Designing a Minibinder for Limimaricola Cytochrome c

The target is cytochrome c from Limimaricola: MLGRFLAAVTLGALIAVPGSHARANGDSVIEYRQHLMRAIGGHMAAVAAVVKGRLPLTEHIAEHAELIEKAAELVPAAFEEQVSDGLTDAQPEIWSKMDEFVELNAEMAQASAALANAAEEGDMRDIAMAMQSLGKSCGSCHQPFRKPKEESYKQPR

The starting binder is: MTDEEFDEENAKIDELFAKVAAAAKNADDDDDDEEELDKLLEKLLKLLSDTIERMPEEWVYYW

The two are predicted to dock like this:
């Protein structure tokens, strides 16, 4: 049987360019954190839109909540490196209080799992309660670990 | 919205949850109570979804 040089999709040697990649690491870390948070925020907004529009898509609420839970699993690694002095509102307290940061992230994951379960049952009062708990969990982490709006690097002074 | 505004909206949502719970307890008694429950639930869902959609943009983008 022909082996198929397809395993030879050794497509062009990875040419590592040392130095240039090391310099960009902090900026890339910040960019990834912001995209990760944008992805989570998009699922939150989608859930709100289904509820606000009274759409017959409660199973989509469950799927979005599960996607938030999976995204929460990525957050600790995204903040493992202490990068807080670039174009970011992340506060240094994340790293001096990493145990608290991780615990609050786990609480968000638990709230998103509860929303997924409530959505699978389809009771709108239970869905609303779980949505509020999830929304509050965002604030619980953001208030101590992210700069307030008045101090944001994006805020005009 | 600001963090303080978010907390204020959550307090209003908490009040609506309490009213919905009280109305749900009475809804088996007559049709007027069931209509009240429906109105309160609609208010709750709208306020909650609007509040989540208005969560401070900086919570999402500026990490």
């Amino acid at each position: 049987m022909l082996g198929r040089f397809l395993a030879a999709v050794t497509l062009g040697a990875l040419i590592a360019v040392p130095g240039s990649h090391a310099r960009a690491n902090g900026d890339s870390v910040i960019e990834y954190r912001q995209h990760l948070m944008r992805a989570i925020g998009g699922h939150m907004a989608a859930v709100a839109a289904v509820v606000k529009g009274r759409l017959p898509l409660t199973e989509h609420i469950a799927e979005h909540a599960e996607l938030i839970e999976k995204a929460a699993e990525l957050v600790p690694a995204a903040f493992e490196e202490q990068v807080s002095d670039g174009l970011t509102d992340a506060q240094p307290e994340i790293w001096s209080k990493m145990d608290e940061f991780v615990e609050l992230n786990a609480e968000m994951a638990q709230a998103s799992a509860a929303l997924a379960n409530a959505a699978e049952e389809g009771d709108m009062r239970d869905i609303a309660m779980a949505m509020q708990s999830l929304g509050k969990s965002c604030g619980s982490c953001h208030q101590p670990f992210r700069k307030p709006k008045e101090e944001s690097y994006k805020q005009p002074r | 919205m600001t963090d303080e505004e978010f907390d204020e909206e959550n307090a209003k949502i908490d009040e609506l949850f309490a009213k919905v719970a009280a109305a749900a307890k009475n809804a088996d008694d007559d049709d007027d109570d069931e209509e009240e429950l429906d109105k309160l639930l609609e208010k709750l869902l709208k306020l909650l979804s609007d509040t989540i959609e208005r969560m401070p943009e900086e919570w999402v983008y500026y990490w």

All structures and binding effects described here are computed predictions, not measurements.

1. Is N10Q+V20I+E53T predicted to improve on the starting binder, our working design? Binder N10 hydrogen-bonds to target Q132, V20 rests against target R125, and E53 forms a salt bridge with target K52. No, it is a step backward. All three new residues only graze the target, and losing the hydrogen bonds and salt bridge probably explains the decline.

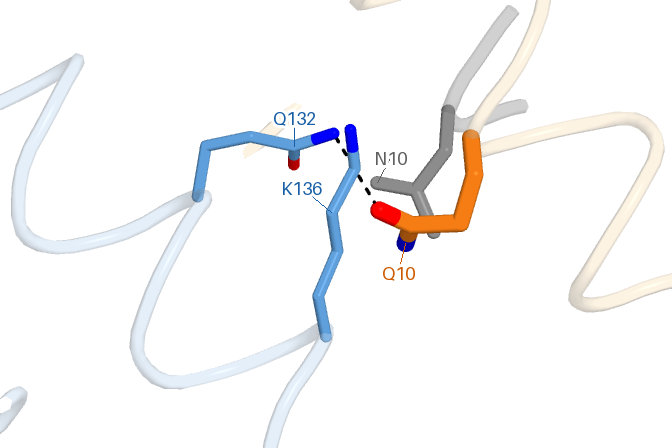
N10Q beside target Q132 and K136, with the old side chain gray, the new one orange and target residues blue. Each close-up shows one of several predicted models, with close polar atoms joined by dashes; the text counts only contacts that most of the models share.

2. Where does I13D+L45F+E53Y+Y62L stand against the working design? Binder I13 touches target Q132, L45 meets target V51 and M124, E53 pairs with target K52, and Y62 shares a backbone hydrogen bond with target D89. It is predicted to fall far behind. No reliable bound arrangement emerges, so contacts cannot tell us why.

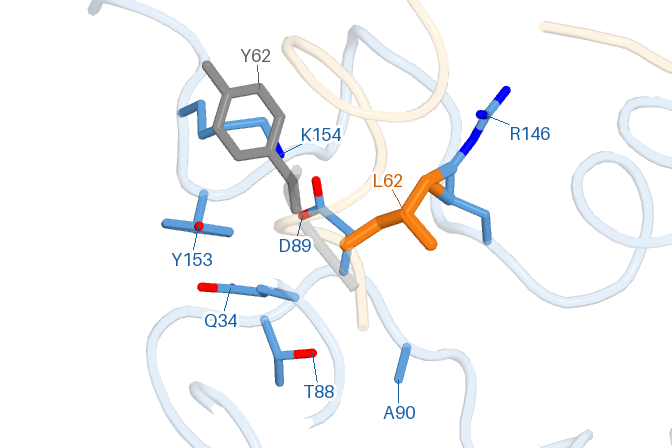
Y62L near target D89, Y153 and K154.

3. What is the likely effect of D3T+S49F+E58W+V60D? Binder D3 touches target Q143, S49 meets target A48 and K52, E58 hydrogen-bonds to target R146, and V60 lies against target R38 and G41. A large loss in binding is predicted. The binder's placement is uncertain, though phenylalanine may be too bulky for serine's place.

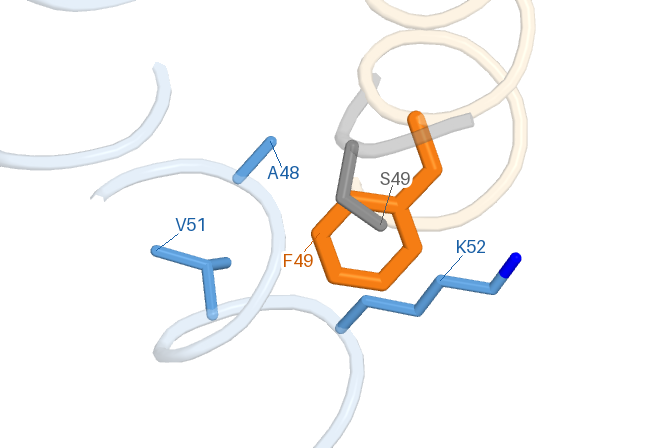
S49F beside target A48, V51 and K52.

4. What is E4K+V60F+Y61P likely to do to binding? Binder E4 has no lasting target contact, while tail residues V60 and Y61 both touch target R38. Next to nothing, by prediction. F60 reaches a broader patch, including target M37, I40 and M44, but P61 only skims the surface, so gain and loss may cancel. The working design stays.

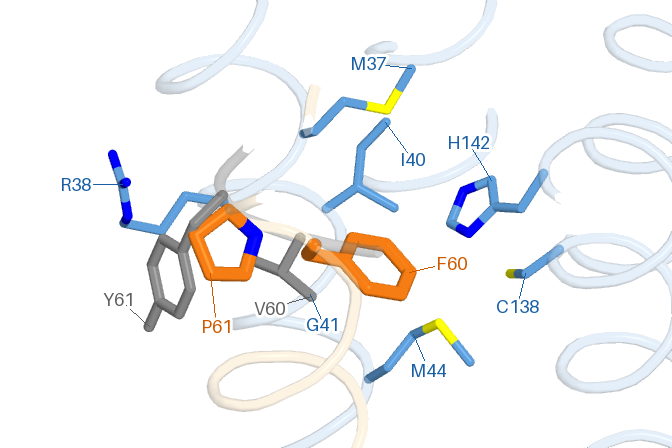
V60F+Y61P near target M37, R38, G41 and M44.

5. What does F6Y+L44F+L45N+E53Q do to binding? Binder F6 lies on target G135 and K136, L44 grazes target A128, L45 meets target V51 and M124, and E53 pairs with target K52. It sharply weakens predicted binding. There is no dependable structure to inspect, but asparagine may suit the nonpolar patch poorly, and glutamine lacks the charge for a salt bridge.

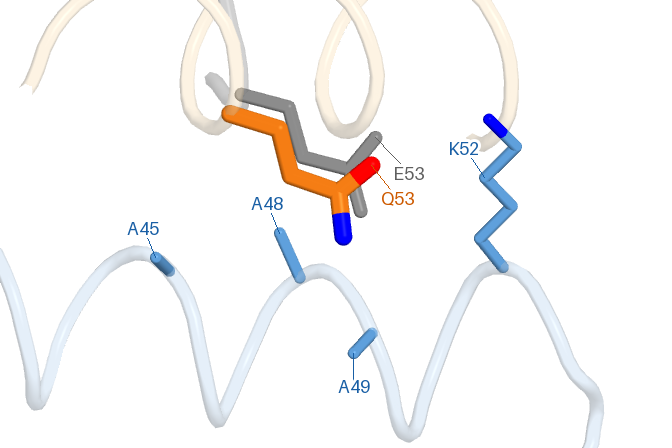
E53Q beside target A48 and K52.

6. Does D14E+L45R+Y62A represent an improvement? Binder D14 bonds to target Q132 and K136, L45 touches target V51 and M124, and Y62 rests on target D89, Y153 and K154. No, the prediction is a large regression. The binder cannot be placed with confidence, although burying a charged arginine against nonpolar side chains would plausibly be costly.

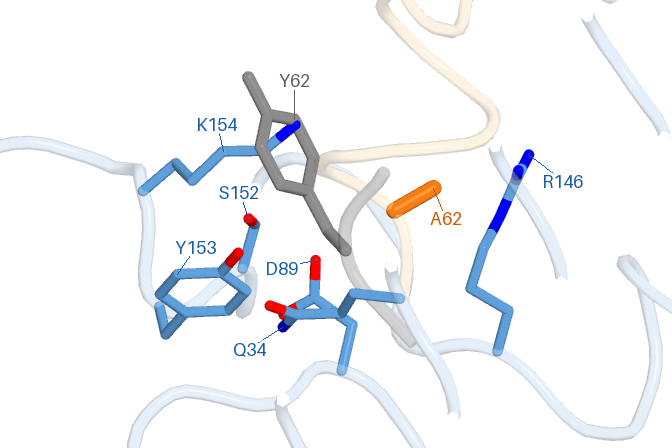
Y62A near target D89, Y153 and K154.

7. Is D14Y+E42I+E58A predicted to beat the working design? Binder D14 pairs with target K136, E42 brushes target R54, and E58 contacts target R146 and K149. No, it is a long step backward. The bound geometry is unclear, but removing acidic residues that face basic ones may reduce electrostatic attraction.

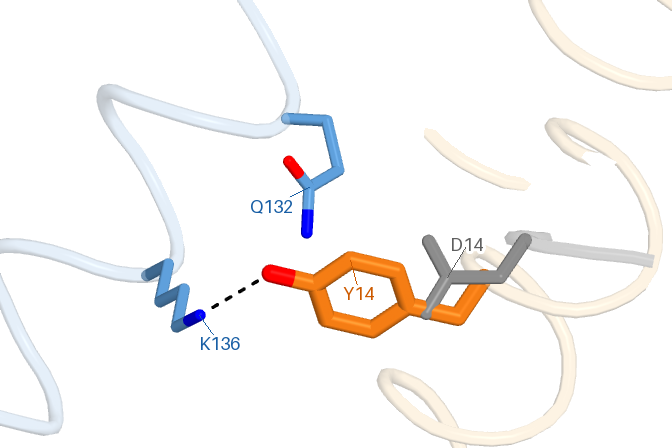
D14Y beside target Q132 and K136.

8. Where does F17Y+D50E+Y62F stand? Binder F17 covers target A128, M129 and Q132, D50 pairs with target K52, and Y62 bonds to target D89. It lies far behind in predicted binding. Y17 retains only target M129, E50 loses the salt bridge, and F62 loses the backbone bond. Even conservative replacements can apparently disturb a close fit.

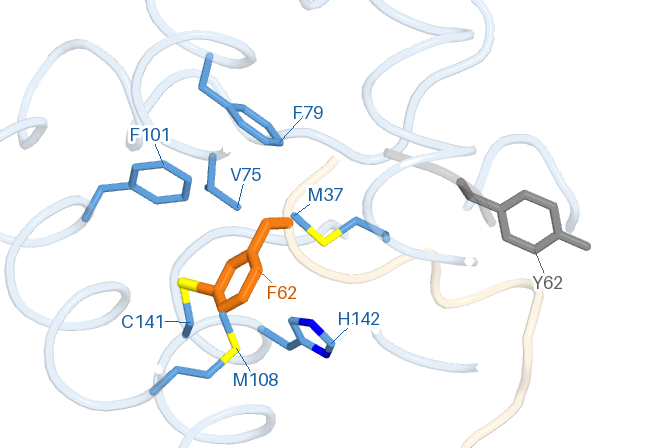
Y62F, with the old binder overlaid on the new pose, near target M37, F79, F101 and H142.

9. What is the likely effect of F17V+E42L+W59M+Y62Q? Binder F17 covers target A128, M129 and Q132, E42 brushes target R54, W59 lies over target C138, G139 and H142, and Y62 bonds to target D89. Expect a large loss in binding. M59 and Q62 make new hydrogen bonds, but these seem not to repay the reduced aromatic packing and the missing bond to target D89.

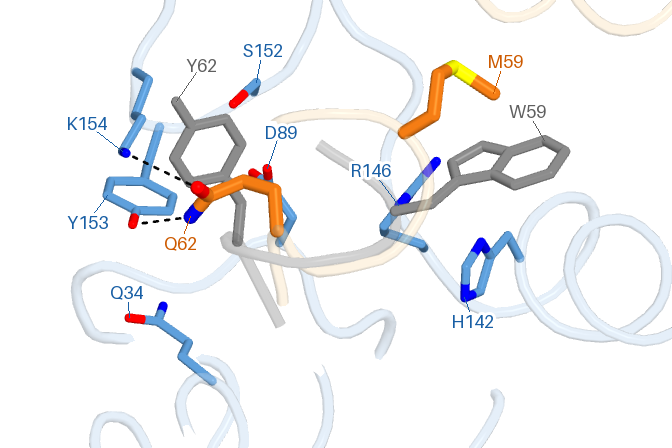
Y62Q+W59M near target D89, H142, R146 and Y153.

10. What is F6N+D14E+E42N+I52K likely to do? Binder F6 and D14 contact target K136, E42 brushes target R54, and I52 sits among target M44, A48 and M131. It is expected to diminish binding greatly. No trustworthy complex results, though lysine's charge is probably unwelcome among those nonpolar residues.

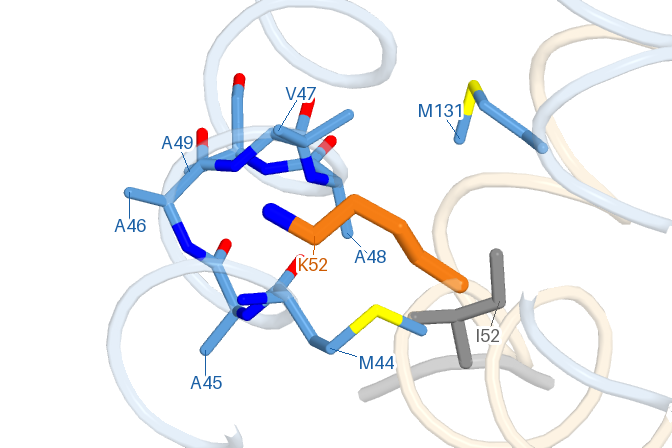
I52K, overlaid on the earlier design's pose, beside target M44, A48 and M131.

11. What does N10E+F17Y+E58D do to binding? Binder N10 and F17 both contact target Q132, and E58 hydrogen-bonds to target R146. Predicted binding weakens greatly. With the binder's position in doubt, the cause remains open.

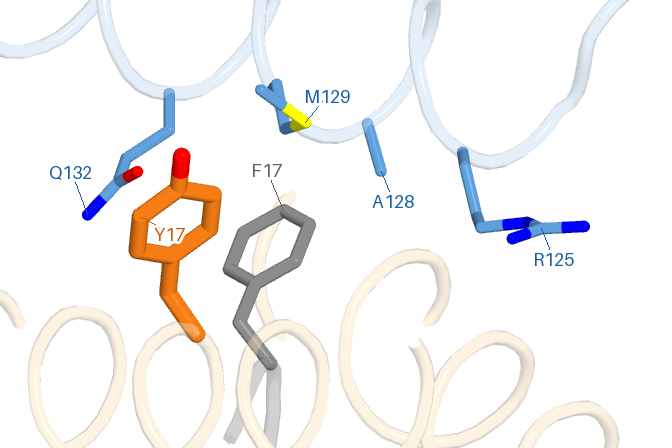
F17Y beside target A128, M129 and Q132.

12. Does E42K+E53D+E58Q+Y62V improve binding? Binder E42 brushes target R54, while E53, E58 and Y62 bond to target K52, R146 and D89, respectively. No, a large regression is predicted. Those bonds disappear, and K42 brings a positive charge beside target R54, so repulsion may compound the losses.

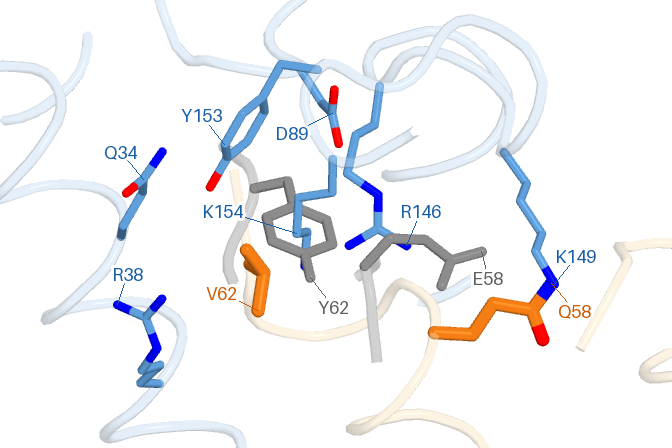
Y62V+E58Q near target D89, R146, K149 and K154.

13. Is L41F+I52T+V60F+Y62N predicted to be an improvement? Binder L41 touches target R125, I52 meets target M44, A48 and M131, V60 lies against target R38 and G41, and Y62 bonds to target D89. Yes, and it becomes the working design. Binder F41 adds target M124, F60 gains target M37 and a backbone bond to target R38, and T52 keeps target A48 and M131. N62 preserves the backbone bond to target D89, suggesting that a ring is unnecessary there. The added aromatic packing may help, though no replacement can be credited alone.

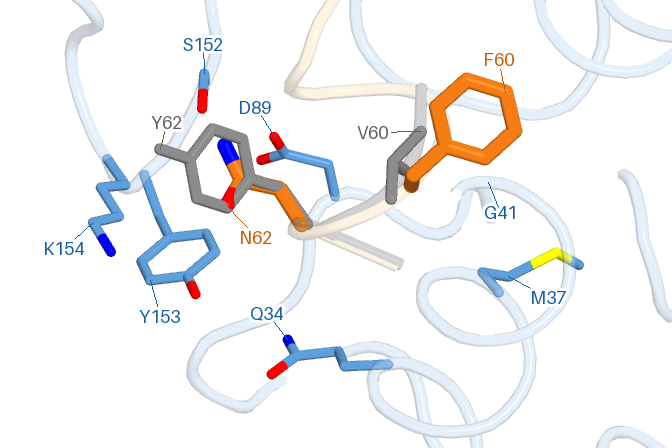
Y62N+V60F near target M37, G41, D89 and Y153.

14. Where does N10M+K46D+P56A stand against this new working design? Binder N10 hydrogen-bonds to target Q132, K46 grazes target R54, and P56 has no lasting contact. It comes out ahead in predicted binding and becomes the working design. M10 keeps a backbone hydrogen bond to target Q132 while lying on target G135 and K136, D46 forms a salt bridge with target R54, and A56 fits against target G41 and A45. Better charge matching and the removal of a proline from the second helix may both contribute.

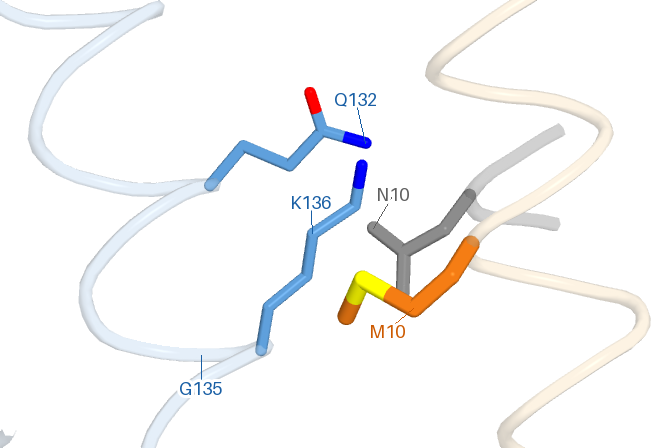
N10M beside target Q132, G135 and K136.

15. What is the likely effect of F6L+D14E+F17M+D46V? Binder F6 covers target G135 and G139, D14 bonds to target Q132 and K136, F17 spans target A128, M129 and Q132, and D46 pairs with target R54. A loss in binding is predicted. E14 keeps its salt bridge but loses target Q132, V46 cannot pair with target R54, and L6 and M17 cover less than the rings did. These losses probably add up.

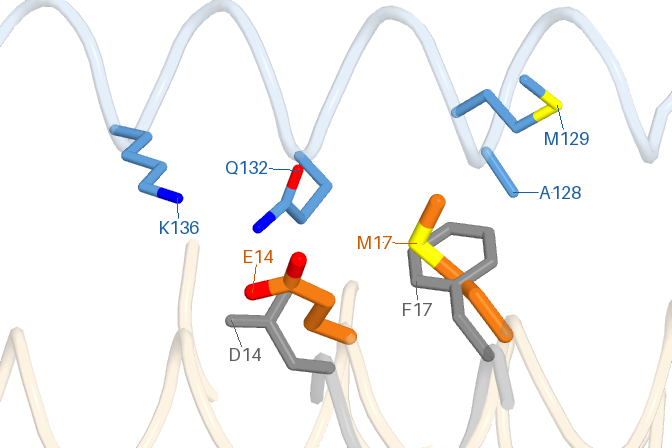
F17M+D14E beside target A128, M129, Q132 and K136.

16. What is F6S+D46E+E53W+E57H likely to do? Binder F6 covers target G135 and G139, D46 and E53 pair with target R54 and K52, respectively, and E57 grazes target R157. It greatly diminishes modelled binding. S6 loses steady contact, E46 switches to target K52, and W53 and H57 only skim the surface. Lost packing and the lost pairing of binder position 46 with target R54 are plausible causes.

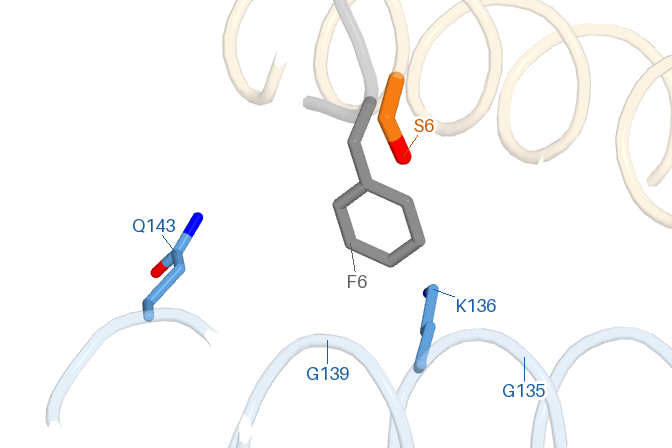
F6S near target G135 and G139.

17. What does F17W+F41G+L48P+S49L do to binding? Binder F17 and L48 meet target A128 and Q132, F41 covers target M124 and R125, and S49 touches target A48, V51 and K52. It severely weakens computed binding. No credible placement is found, but glycine and proline may both remove packing and destabilize the second helix.

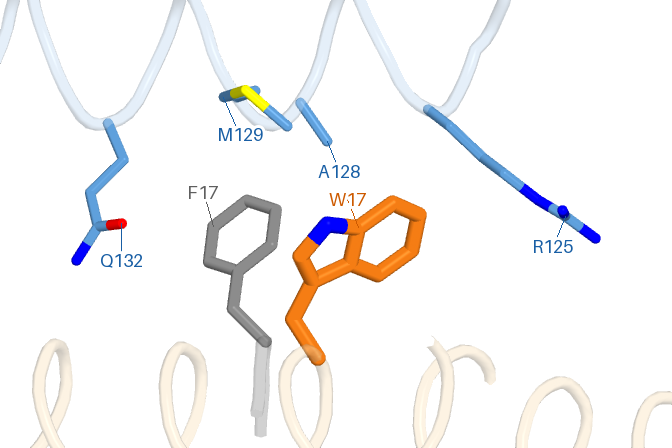
F17W, overlaid on the earlier design's pose, beside target A128, M129 and Q132.

18. Does F6S+L37V+S49Y+M55L represent an improvement? Binder F6 and M55 lie on target G135, L37 brushes target R125, and S49 touches target A48, V51 and K52. No, it is a large predicted regression. The complex is too uncertain to read, though losing the ring at binder position 6 and crowding position 49 would fit earlier trials.

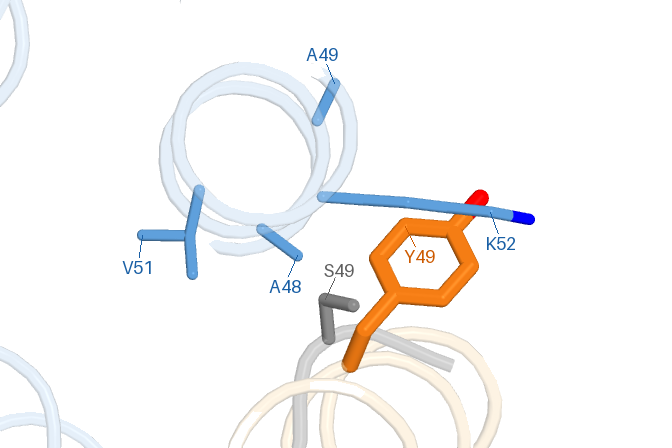
S49Y beside target A48, V51 and K52.

19. Is K12E+E42S+Y61V predicted to improve on the working design? Binder K12 has no lasting contact, E42 makes a salt bridge and a backbone hydrogen bond with target R54, and Y61 rests on target R38. No, the two are roughly equal, and the working design stays. S42 still hydrogen-bonds to target R54 and V61 still meets target R38, which may explain the tolerance.

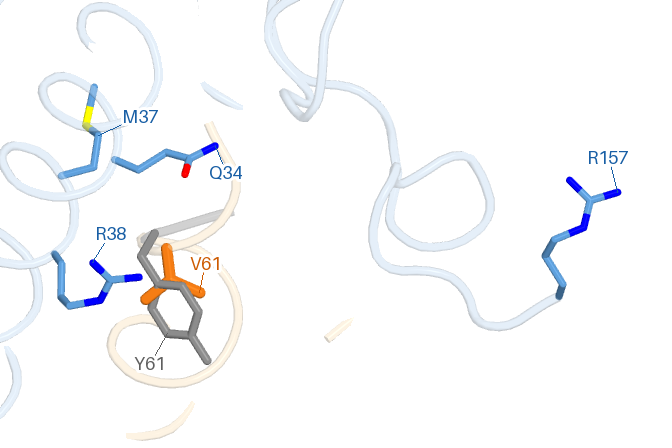
Y61V near target Q34, M37 and R38.

The best design carries L41F+I52T+V60F+Y62N and N10M+K46D+P56A, and is predicted to bind far better than the start: MTDEEFDEEMAKIDELFAKVAAAAKNADDDDDDEEELDKLFEKLLDLLSDTTERMAEEWFYNW

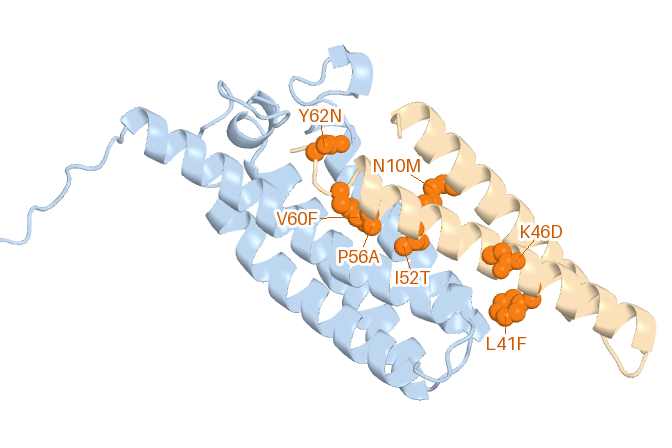
The final complex, with the target pale blue, the binder pale orange and side chains that differ from the start as orange spheres.

What, then, does this target want? On the binder's first helix, the predictions favor phenylalanine at 6, over target G135 and G139, and at 17, against target A128 and M129. Between them, binder M10 and D14 engage target Q132 and K136.

On the second helix, they favor nonpolar F41, L45 and L48 against the patch around target V51, M124 and M131, and compact residues at binder positions 49, 52 and 56. Acidic side chains complement the nearby positive charges: binder D46 faces target R54, while D50 and E53 face target K52.

Toward the tail, the favored design lays W59 and F60 against target C138 and H142. Binder W63, never replaced, nestles among target M37, F79, F101 and F145. Binder position 61 appears tolerant, while asparagine is the only replacement at 62 found in an improved design.

Because replacements always come in groups, these preferences are inferences. With that caution, the predictions favor avoiding bulk at binder position 49, polar residues at 45, positive charge at 42 or 52, helix breakers within the second helix, and the loss of F6, D14, F17, E53 or E58.